Mutational analysis of a minibinder against an archaeal DUF5615 protein

The target was an archaeal protein containing a DUF5615 domain, and the sequence used may represent only one domain of the full protein. The site examined lay mainly toward its C-terminus, where a helical segment adjoins a stretch of strands and loops.

Target sequence: MEERFLLDENVPVSIIEFLRRKGFQARRVTEAAGRGVSNGHVVDLAARSGEVILTLDSDFLIPRFNQTTKVIVVDVHPRTPPVVTQLLERYLEDCLSLLKTTKVVRVTKTGPILAENQ

The starting design was a helical minibinder of 91 residues, which could not be placed on the target with confidence.

Starting sequence: QSSEAISRYMIRTLGRLYDGGLEPAPANEEEDRLVRRAAEAGDEEGLIRLFEEAVAAYYRAREQGDVEGYRRQFRFMRRIYEAFRRRLEQQ

In silico complex, binder last:
């Protein structure tokens, strides 16, 4: 089964094309709900639709934003389209495998991390 | 075998063996010590061996219907994976 992605407002637009090339369904929060949508609204939307949130916003690591839906937090600098795309090309499938066992994955240049503070 | 390939093996194994019933694991000093000792064995091989031992223990517990046992081994596998990741980040 292919995952469906809801992309937070600040994720580069080209990431939609990348995800679709990989065979995933993807849409932006701005397409679904407009601009300036709160993190709580993004969570509610994703939970209702069964989507995985893809975001650059580390606030999604706060537990209240990841209890009802799954989240991938991309933690890389610079946050430019080529760098984000290269990271996801390398690690996206690994992130999805870990999401079978957890709600939140933070992905860095060295790979995905279970986002537990232990 | 590259560190990335090993990491991917561990990730895929965790995804395959997850049974959906795990609570957050309590601290376990013996497991933490075993992981630290394996990591201090000088390279990735110690952590890989410990991970594979945990997988074998997982299956033995599963064959015996020991639910707490195989869930404990799954949590231990996660700890080993986290230690493996920490080594990579320190390079």
């Amino acid at each position: 089964m292919e995952e469906r992605f809801l992309l937070d407002e600040n994720v580069p637009v080209s990431i939609i094309e990348f995800l679709r090339r990989k065979g995933f369904q993807a849409r932006r929060v701005t397409e679904a709900a407009g601009r300036g949508v709160s993190n709580g609204h993004v969570v509610d939307l994703a939970a209702r639709s069964g989507e995985v949130i893809l975001t650059l916003d580390s606030d999604f690591l706060i537990p209240r934003f990841n209890q009802t839906t799954k989240v991938i937090v991309v933690d890389v600098h610079p946050r430019t389209p080529p760098v984000v795309t290269q990271l996801l090309e390398r690690y996206l499938e690994d992130c999805l495998s870990l999401l079978k066992t957890t709600k939140v994955v933070r992905v860095t240049k060295t790979g995905p991390i279970l986002a537990e503070n232990q | 075998q590259s560190s990335e390939a090993i990491s991917r093996y561990m990730i895929r194994t965790l995804g395959r063996l997850y049974d959906g019933g795990l609570e957050p694991a309590p601290a376990n000093e013996e497991e933490d010590r075993l992981v630290r000792r394996a990591a201090e064995a000088g390279d990735e091989e110690g952590l890989i061996r410990l991970f594979e031992e945990a997988v074998a223990a997982y299956y033995r517990a599963r064959e015996q219907g020991d639910v707490e046992g195989y869930r404990r081994q799954f949590r231990f596998m996660r700890r080993i994976y986290e230690a493996f990741r920490r080594r990579l980040e320190q390079q």

Every structure and binding outcome described here was computed, and none was measured. A script chose the mutations, and each candidate was compared with its parent, the best design up to that point. All mutations refer to the binder.

Candidate 1. G15E/R78A added an acidic side chain to helix 1 and removed a basic one from helix 4. Neither Gly15 nor Arg78 had assignable contacts, because the parent's position was uncertain. Predicted affinity fell, and the starting design was kept. The candidate also lacked a reliable binding mode, so the comparison was tentative and the loss could not be traced to either mutation.

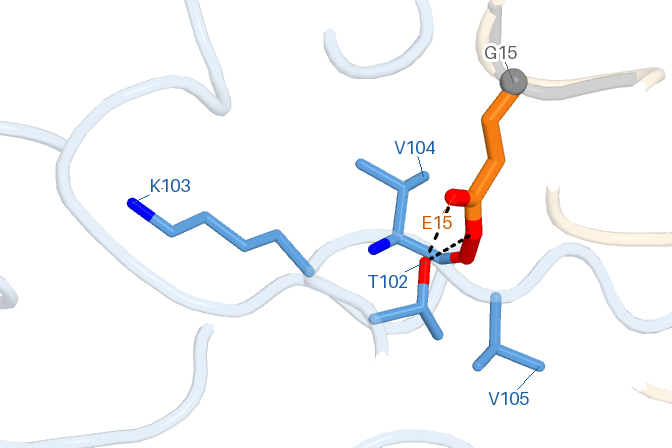
G15E near target Thr102, Lys103, Val104 and Val105, with the parent superposed on the candidate's pose, the old side chain in gray, the new one in orange and target residues in blue. The close-ups each come from a single predicted structure, whose polar contacts are dashed; the discussion ignores those that don't recur across predictions.

Candidate 2. E4A/E82Y replaced two glutamates, with alanine in helix 1 and tyrosine in helix 4. No target partner was established for either glutamate. The pair was predicted to weaken binding and was discarded. It removed two negative charges and added an aromatic ring, but the complex remained too uncertain to show whether either change mattered.

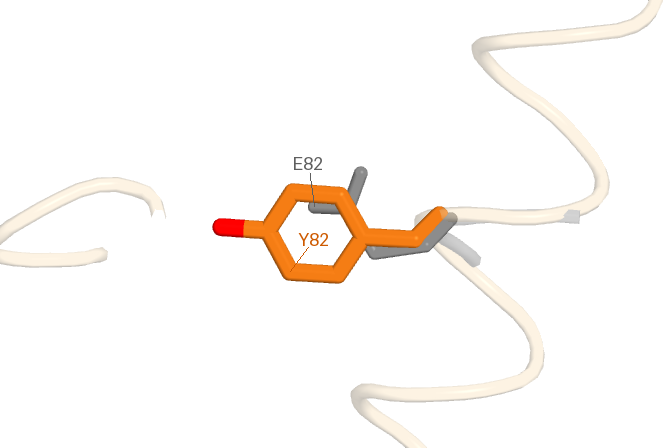
E82Y with the parent superposed on the candidate's pose and no target residue near enough to be drawn.

Candidate 3. I11R exchanged a branched hydrocarbon side chain in helix 1 for a long, positively charged one. The surroundings of Ile11 at the interface were undefined. Computed binding went down, and the parent stood. Arg11 had no dependable contacts either, which left the result without a structural explanation.

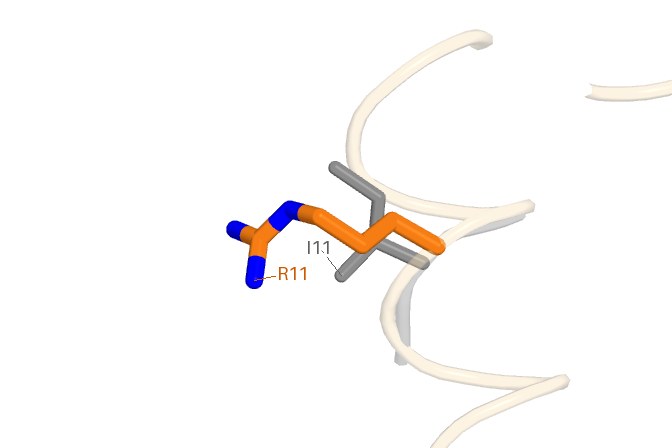
I11R with the parent overlaid on the candidate's pose and no target residue within drawing range.

Candidate 4. E4M changed Glu4, near the start of helix 1 and without a known partner, to methionine. Predicted affinity was lower, so Glu4 was retained. The binder's placement was still unresolved. Both candidates lacking this glutamate had now fared worse, which hinted only weakly at a use for its charge.

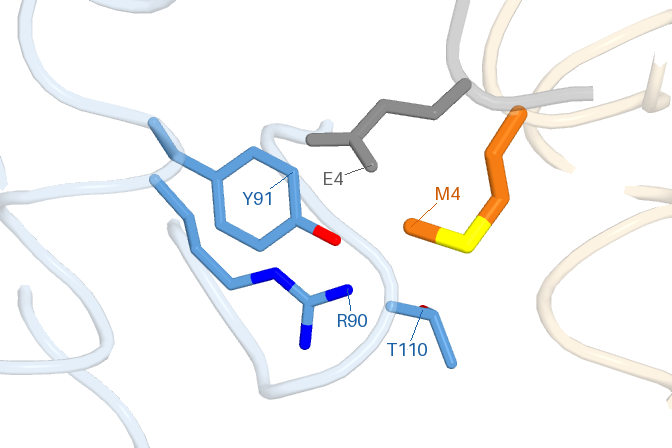
E4M with target Arg90, Tyr91 and Thr110.

Candidate 5. Y81W enlarged an aromatic side chain in helix 4 and removed its hydroxyl group. What Tyr81 touched could not be determined in the parent. The mutation was expected to reduce affinity and was not adopted. The larger ring produced no trustworthy pose, so the model could not distinguish a penalty for bulk from one for the missing hydroxyl.

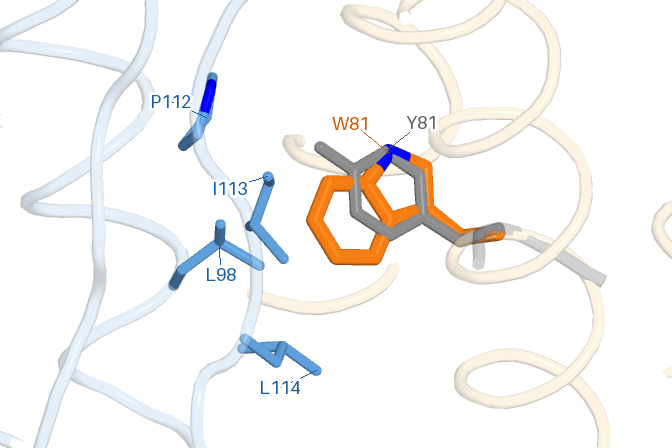
Y81W with target Leu98, Pro112, Ile113 and Leu114.

Candidate 6. E89W placed a large aromatic residue near the end of helix 4, where Glu89 had no defined contacts. Predicted affinity fell, and the starting design remained the parent. The added hydrophobic surface did not settle the binder on the target, and no contact was reliable enough to account for the decline.

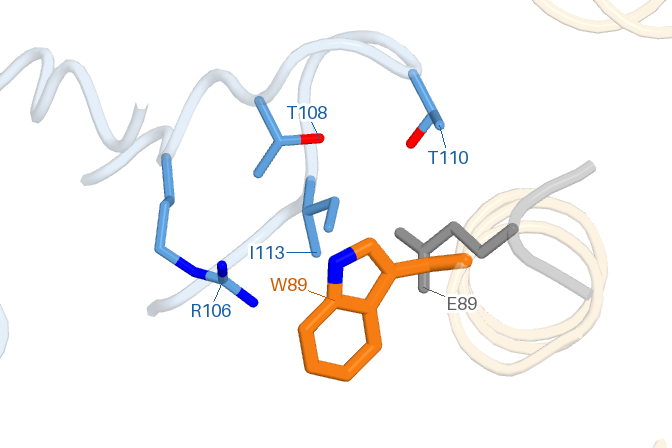
E89W with target Arg106, Thr108, Thr110 and Ile113.

Candidate 7. R85M replaced Arg85 in helix 4, which likewise had no identifiable partner, with an uncharged side chain that was still long and flexible. Computed binding went up, and this candidate became the parent. The binder now adopted a credible pose, with Met85 lying against the target loop residues Thr110 and Gly111. Glycine leaves the backbone exposed, and methionine could plausibly cover this shallow surface without the cost of stripping water from a charged group.

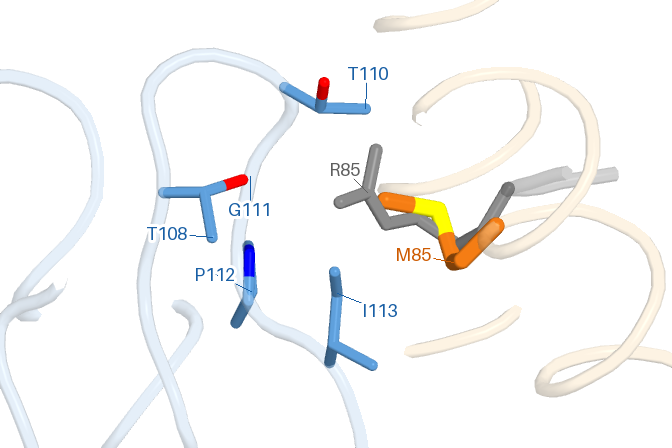
R85M with target Thr108, Thr110, Gly111, Pro112 and Ile113.

Candidate 8. M85I substituted isoleucine for the methionine that rested on target Thr110 and Gly111. Predicted affinity fell sharply, and Met85 was kept. The binder no longer had a well-defined position. Because both residues are nonpolar, hydrophobicity alone was evidently insufficient. Isoleucine is shorter and branches next to the backbone, so it probably could not reach or conform to the loop as methionine did.

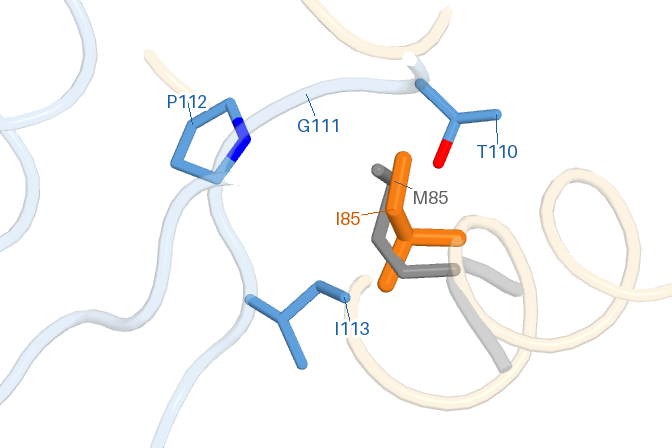
M85I with target Thr110, Gly111, Pro112 and Ile113.

Candidate 9. Y18L/Y81D replaced two tyrosines. In helix 1, Tyr18 had contacted target Lys100 and Thr101. In helix 4, Tyr81 had leaned against target Leu98 and Leu114 and formed a hydrogen bond to the backbone of Pro112. The combination was predicted to weaken binding greatly and was rejected. Confidence in the pose was lost. Y81D was the more likely cause, since it put a short, charged side chain beside two leucines and was unlikely to preserve the hydrogen bond, but neither mutation was tested alone.

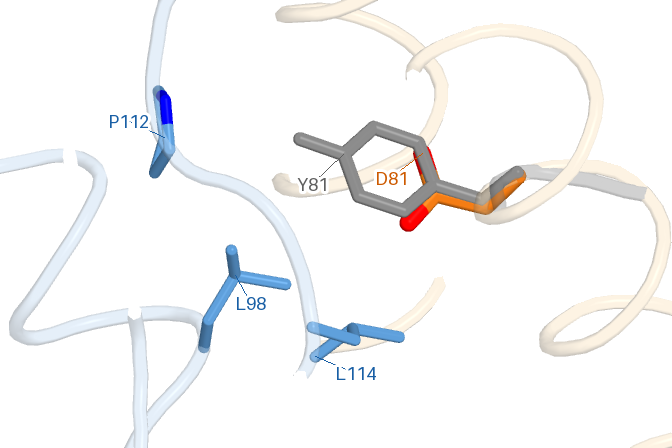
Y81D with target Leu98, Pro112 and Leu114, the candidate being superposed on the parent's pose.

Candidate 10. L88H introduced a polar ring near the end of helix 4, where Leu88 had sat against target Thr110. Computed binding went down, leaving the parent unchanged. His88 only grazed Thr110, and the contact between binder Met85 and that threonine also disappeared. Histidine may have fitted the loop less well and disturbed the packing of the methionine one helical turn away.

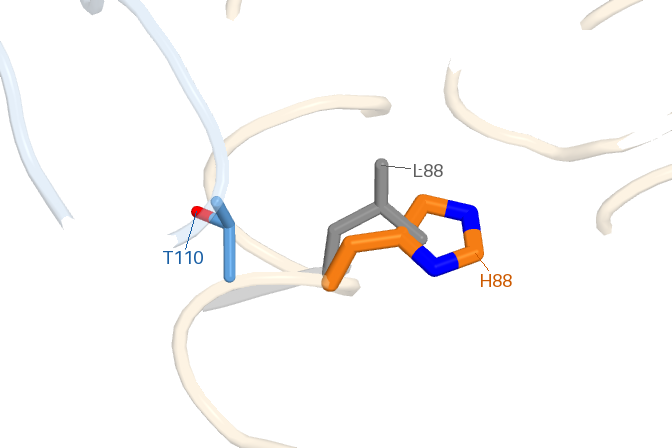
L88H with target Thr110.

Candidate 11. G15A/R78K added a methyl group to helix 1 and exchanged one basic residue for another in helix 4. Gly15 had made only marginal contact with target Thr101, whereas Arg78 had hydrogen-bonded to the Thr101 backbone and lain along target Leu114. Predicted affinity rose, and both mutations were carried forward. Ala15 now met target Ser97, and Lys78 preserved the interactions of the arginine. Alanine may have filled a small gap and stabilized the helix, although its contribution could not be separated from that of the lysine.

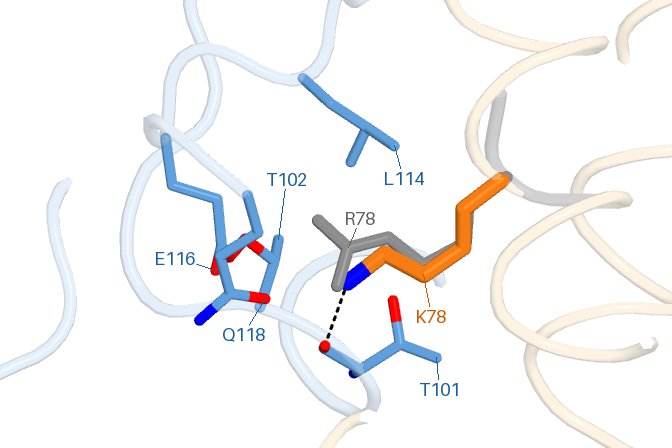
R78K with target Thr101, Thr102, Leu114, Glu116 and Gln118.

Candidate 12. Y18A reduced Tyr18 in helix 1 to a methyl side chain, removing the ring that had contacted target Lys100 and Thr101. The mutation was expected to enhance affinity, and the candidate became the new parent. Ala18 still touched Lys100 but no longer reached Thr101. The contacts alone did not explain the gain, although a smaller residue may have let the two helices sit together more comfortably. The ring was therefore dispensable in this design, which strengthened the suspicion that Y81D had caused the loss in candidate 9.

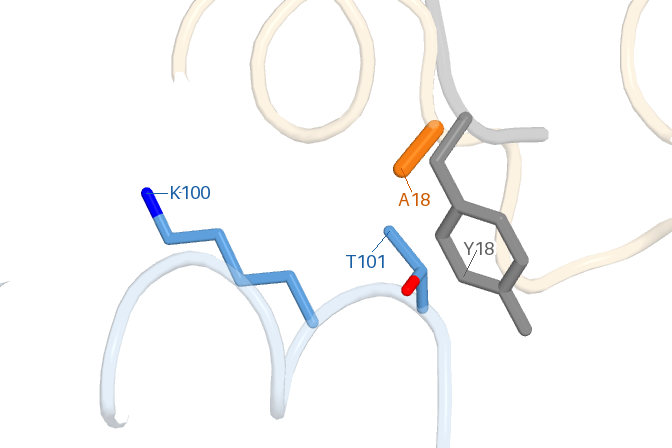
Y18A with target Lys100 and Thr101.

Candidate 13. I11K put a positive charge in helix 1, where Ile11 had nestled against Asp94 and Leu98 of the target helix. Predicted affinity was much lower, and Ile11 was retained. No dependable binding mode remained. Although the nearby aspartate might have offered lysine a salt bridge, nonpolar contact with Leu98 appeared to matter more. The earlier decline with arginine at this position pointed the same way, with less certainty.

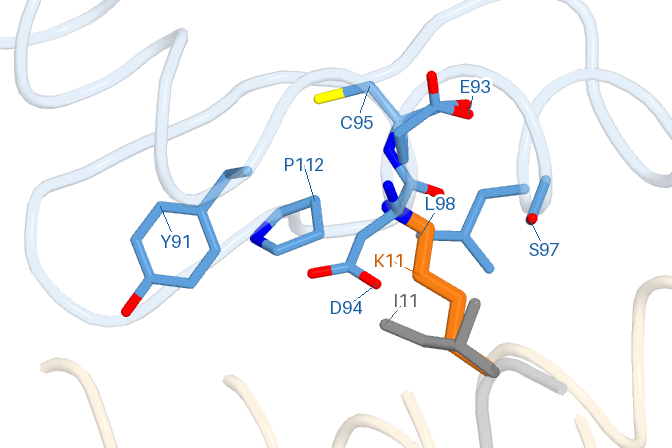
I11K superposed on the parent's pose, with target residues including Tyr91, Asp94, Ser97 and Leu98.

Candidate 14. I11K/E89N combined the same lysine with a neutral amide near the end of helix 4. Ile11 had contacted target Asp94 and Leu98. Glu89 had formed a salt bridge with target Arg106 and touched Ile113, while also lying near the like-charged target Asp75. Computed binding went down steeply, and neither mutation was kept. The pose again became unreliable. I11K had produced a large loss by itself, so this candidate did not reveal whether relieving the repulsion from Asp75 was worth giving up the salt bridge.

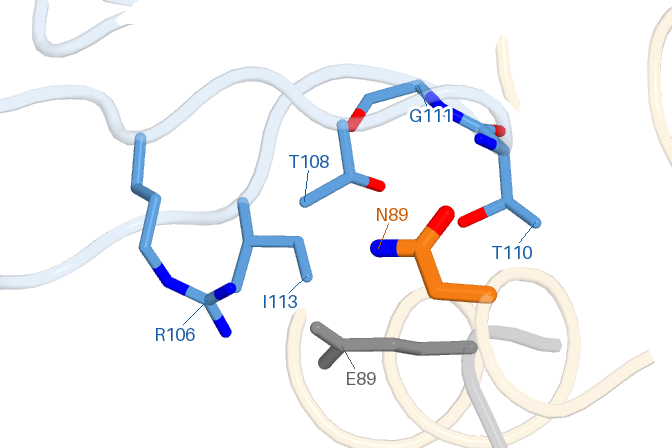
E89N superposed on the parent's pose, with target Arg106, Thr108, Thr110, Gly111 and Ile113.

Candidate 15. L88T placed a small, polar, branched residue in helix 4. In this parent, Leu88 only brushed target Thr110. The change was predicted to weaken binding, and the leucine stayed. Thr88 made similarly faint contact, so the interface offered no clear explanation. Both threonine and histidine are more polar and less favorable to helices than leucine, which suggested that Leu88 might partly serve to support the end of helix 4.

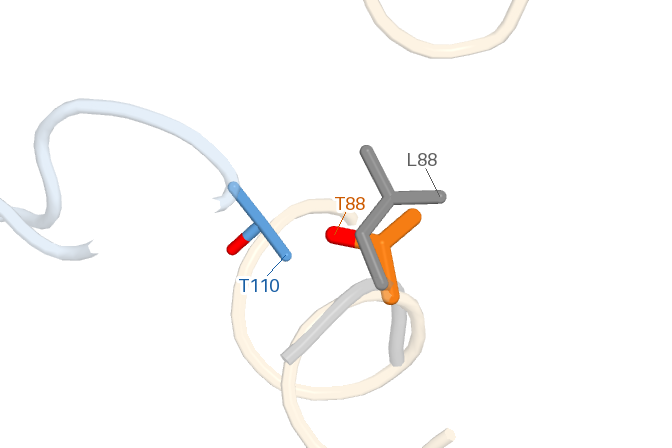
L88T with target Thr110.

Candidate 16. E82N replaced Glu82 in helix 4, which had rested against target Leu114, with a shorter, neutral amide. Predicted affinity rose substantially, and the mutation was carried forward. Asn82 kept the contact with Leu114 and added a hydrogen bond to its backbone. An asparagine amide can both donate and accept hydrogen bonds, which suits an exposed strand backbone. Removing a negative charge from the neighborhood of target Glu116 may also have helped.

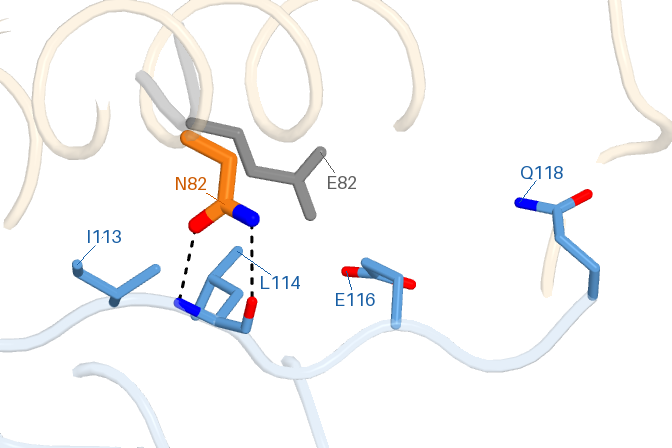
E82N with target Ile113, Leu114, Glu116 and Gln118.

Candidate 17. R79S/N82V altered two residues in helix 4. Arg79 had been in glancing contact with target Glu116 and Gln118, and Asn82 had touched Leu114 and hydrogen-bonded to its backbone. The pair was expected to reduce affinity and was not adopted. Ser79 had no persistent target contact. Val82 lay against Ile113 and Leu114 but could not form the hydrogen bond, and binder Glu89 lost its contact with Ile113. Nonpolar packing probably failed to replace the backbone bond, although loss of the arginine may have contributed.

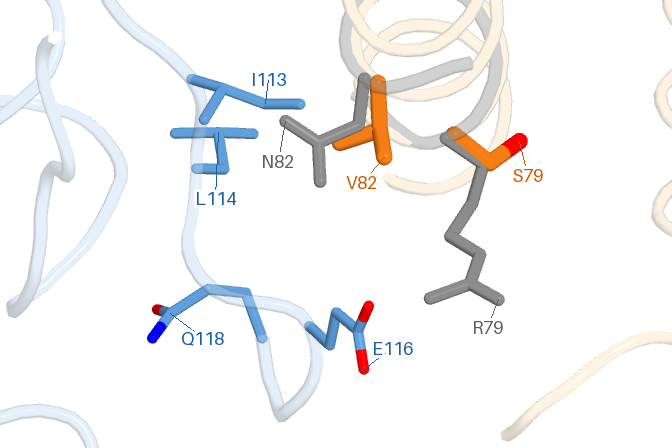
N82V and R79S with target Ile113, Leu114, Glu116 and Gln118.

The best design overall was candidate 16, which carried G15A/Y18A/R78K/E82N/R85M. Its predicted affinity was far higher than that of the starting design, and its interface was modelled with confidence.

Final sequence: QSSEAISRYMIRTLARLADGGLEPAPANEEEDRLVRRAAEAGDEEGLIRLFEEAVAAYYRAREQGDVEGYRRQFRFMKRIYNAFMRRLEQQ

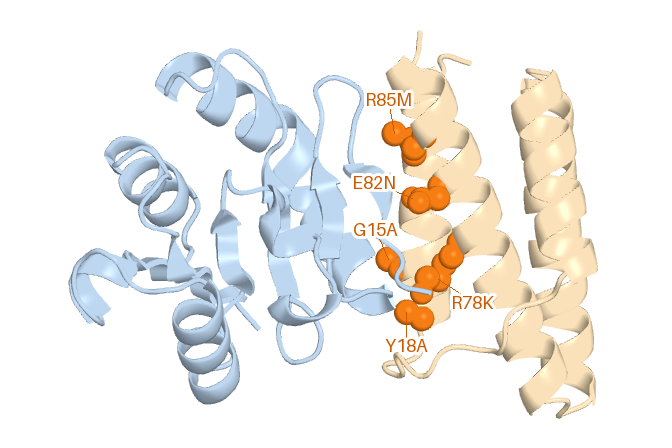
The whole final complex, with the target in pale blue, the binder in pale orange and the side chains that differ from the starting design as orange spheres.

Overall, the predictions favored a binder that engaged the target helix with helix 1 and the adjoining strand and loops with helix 4. On helix 1, they favored nonpolar Ile11 against target Asp94 and Leu98, and small alanines at positions 15 and 18 facing target Ser97 and Lys100. Binder Glu4 and Arg8 formed salt bridges with target Arg90 and Asp94, respectively, while binder Leu22 and Phe74 flanked target Thr101. Of these four residues, only Glu4 had been varied, and only before a pose was established.

On helix 4, the clearest preferences were for flexible, unbranched Met85 over target Gly111 and neutral Asn82 bonded to the target Leu114 backbone. Two more side chains bound the target backbone: Tyr81 at Pro112, with its ring against Leu98 and Leu114, and Lys78 at Thr101, with a further salt bridge to Glu116. Leucine was preferred at position 88, and Glu89 paired with target Arg106, although the value of that pairing remained unresolved. The predictions argued against a positive charge at position 11, arginine or isoleucine at 85, polar residues at 88 and, less conclusively, replacing Tyr81 or exchanging the amide at 82 for a purely nonpolar side chain.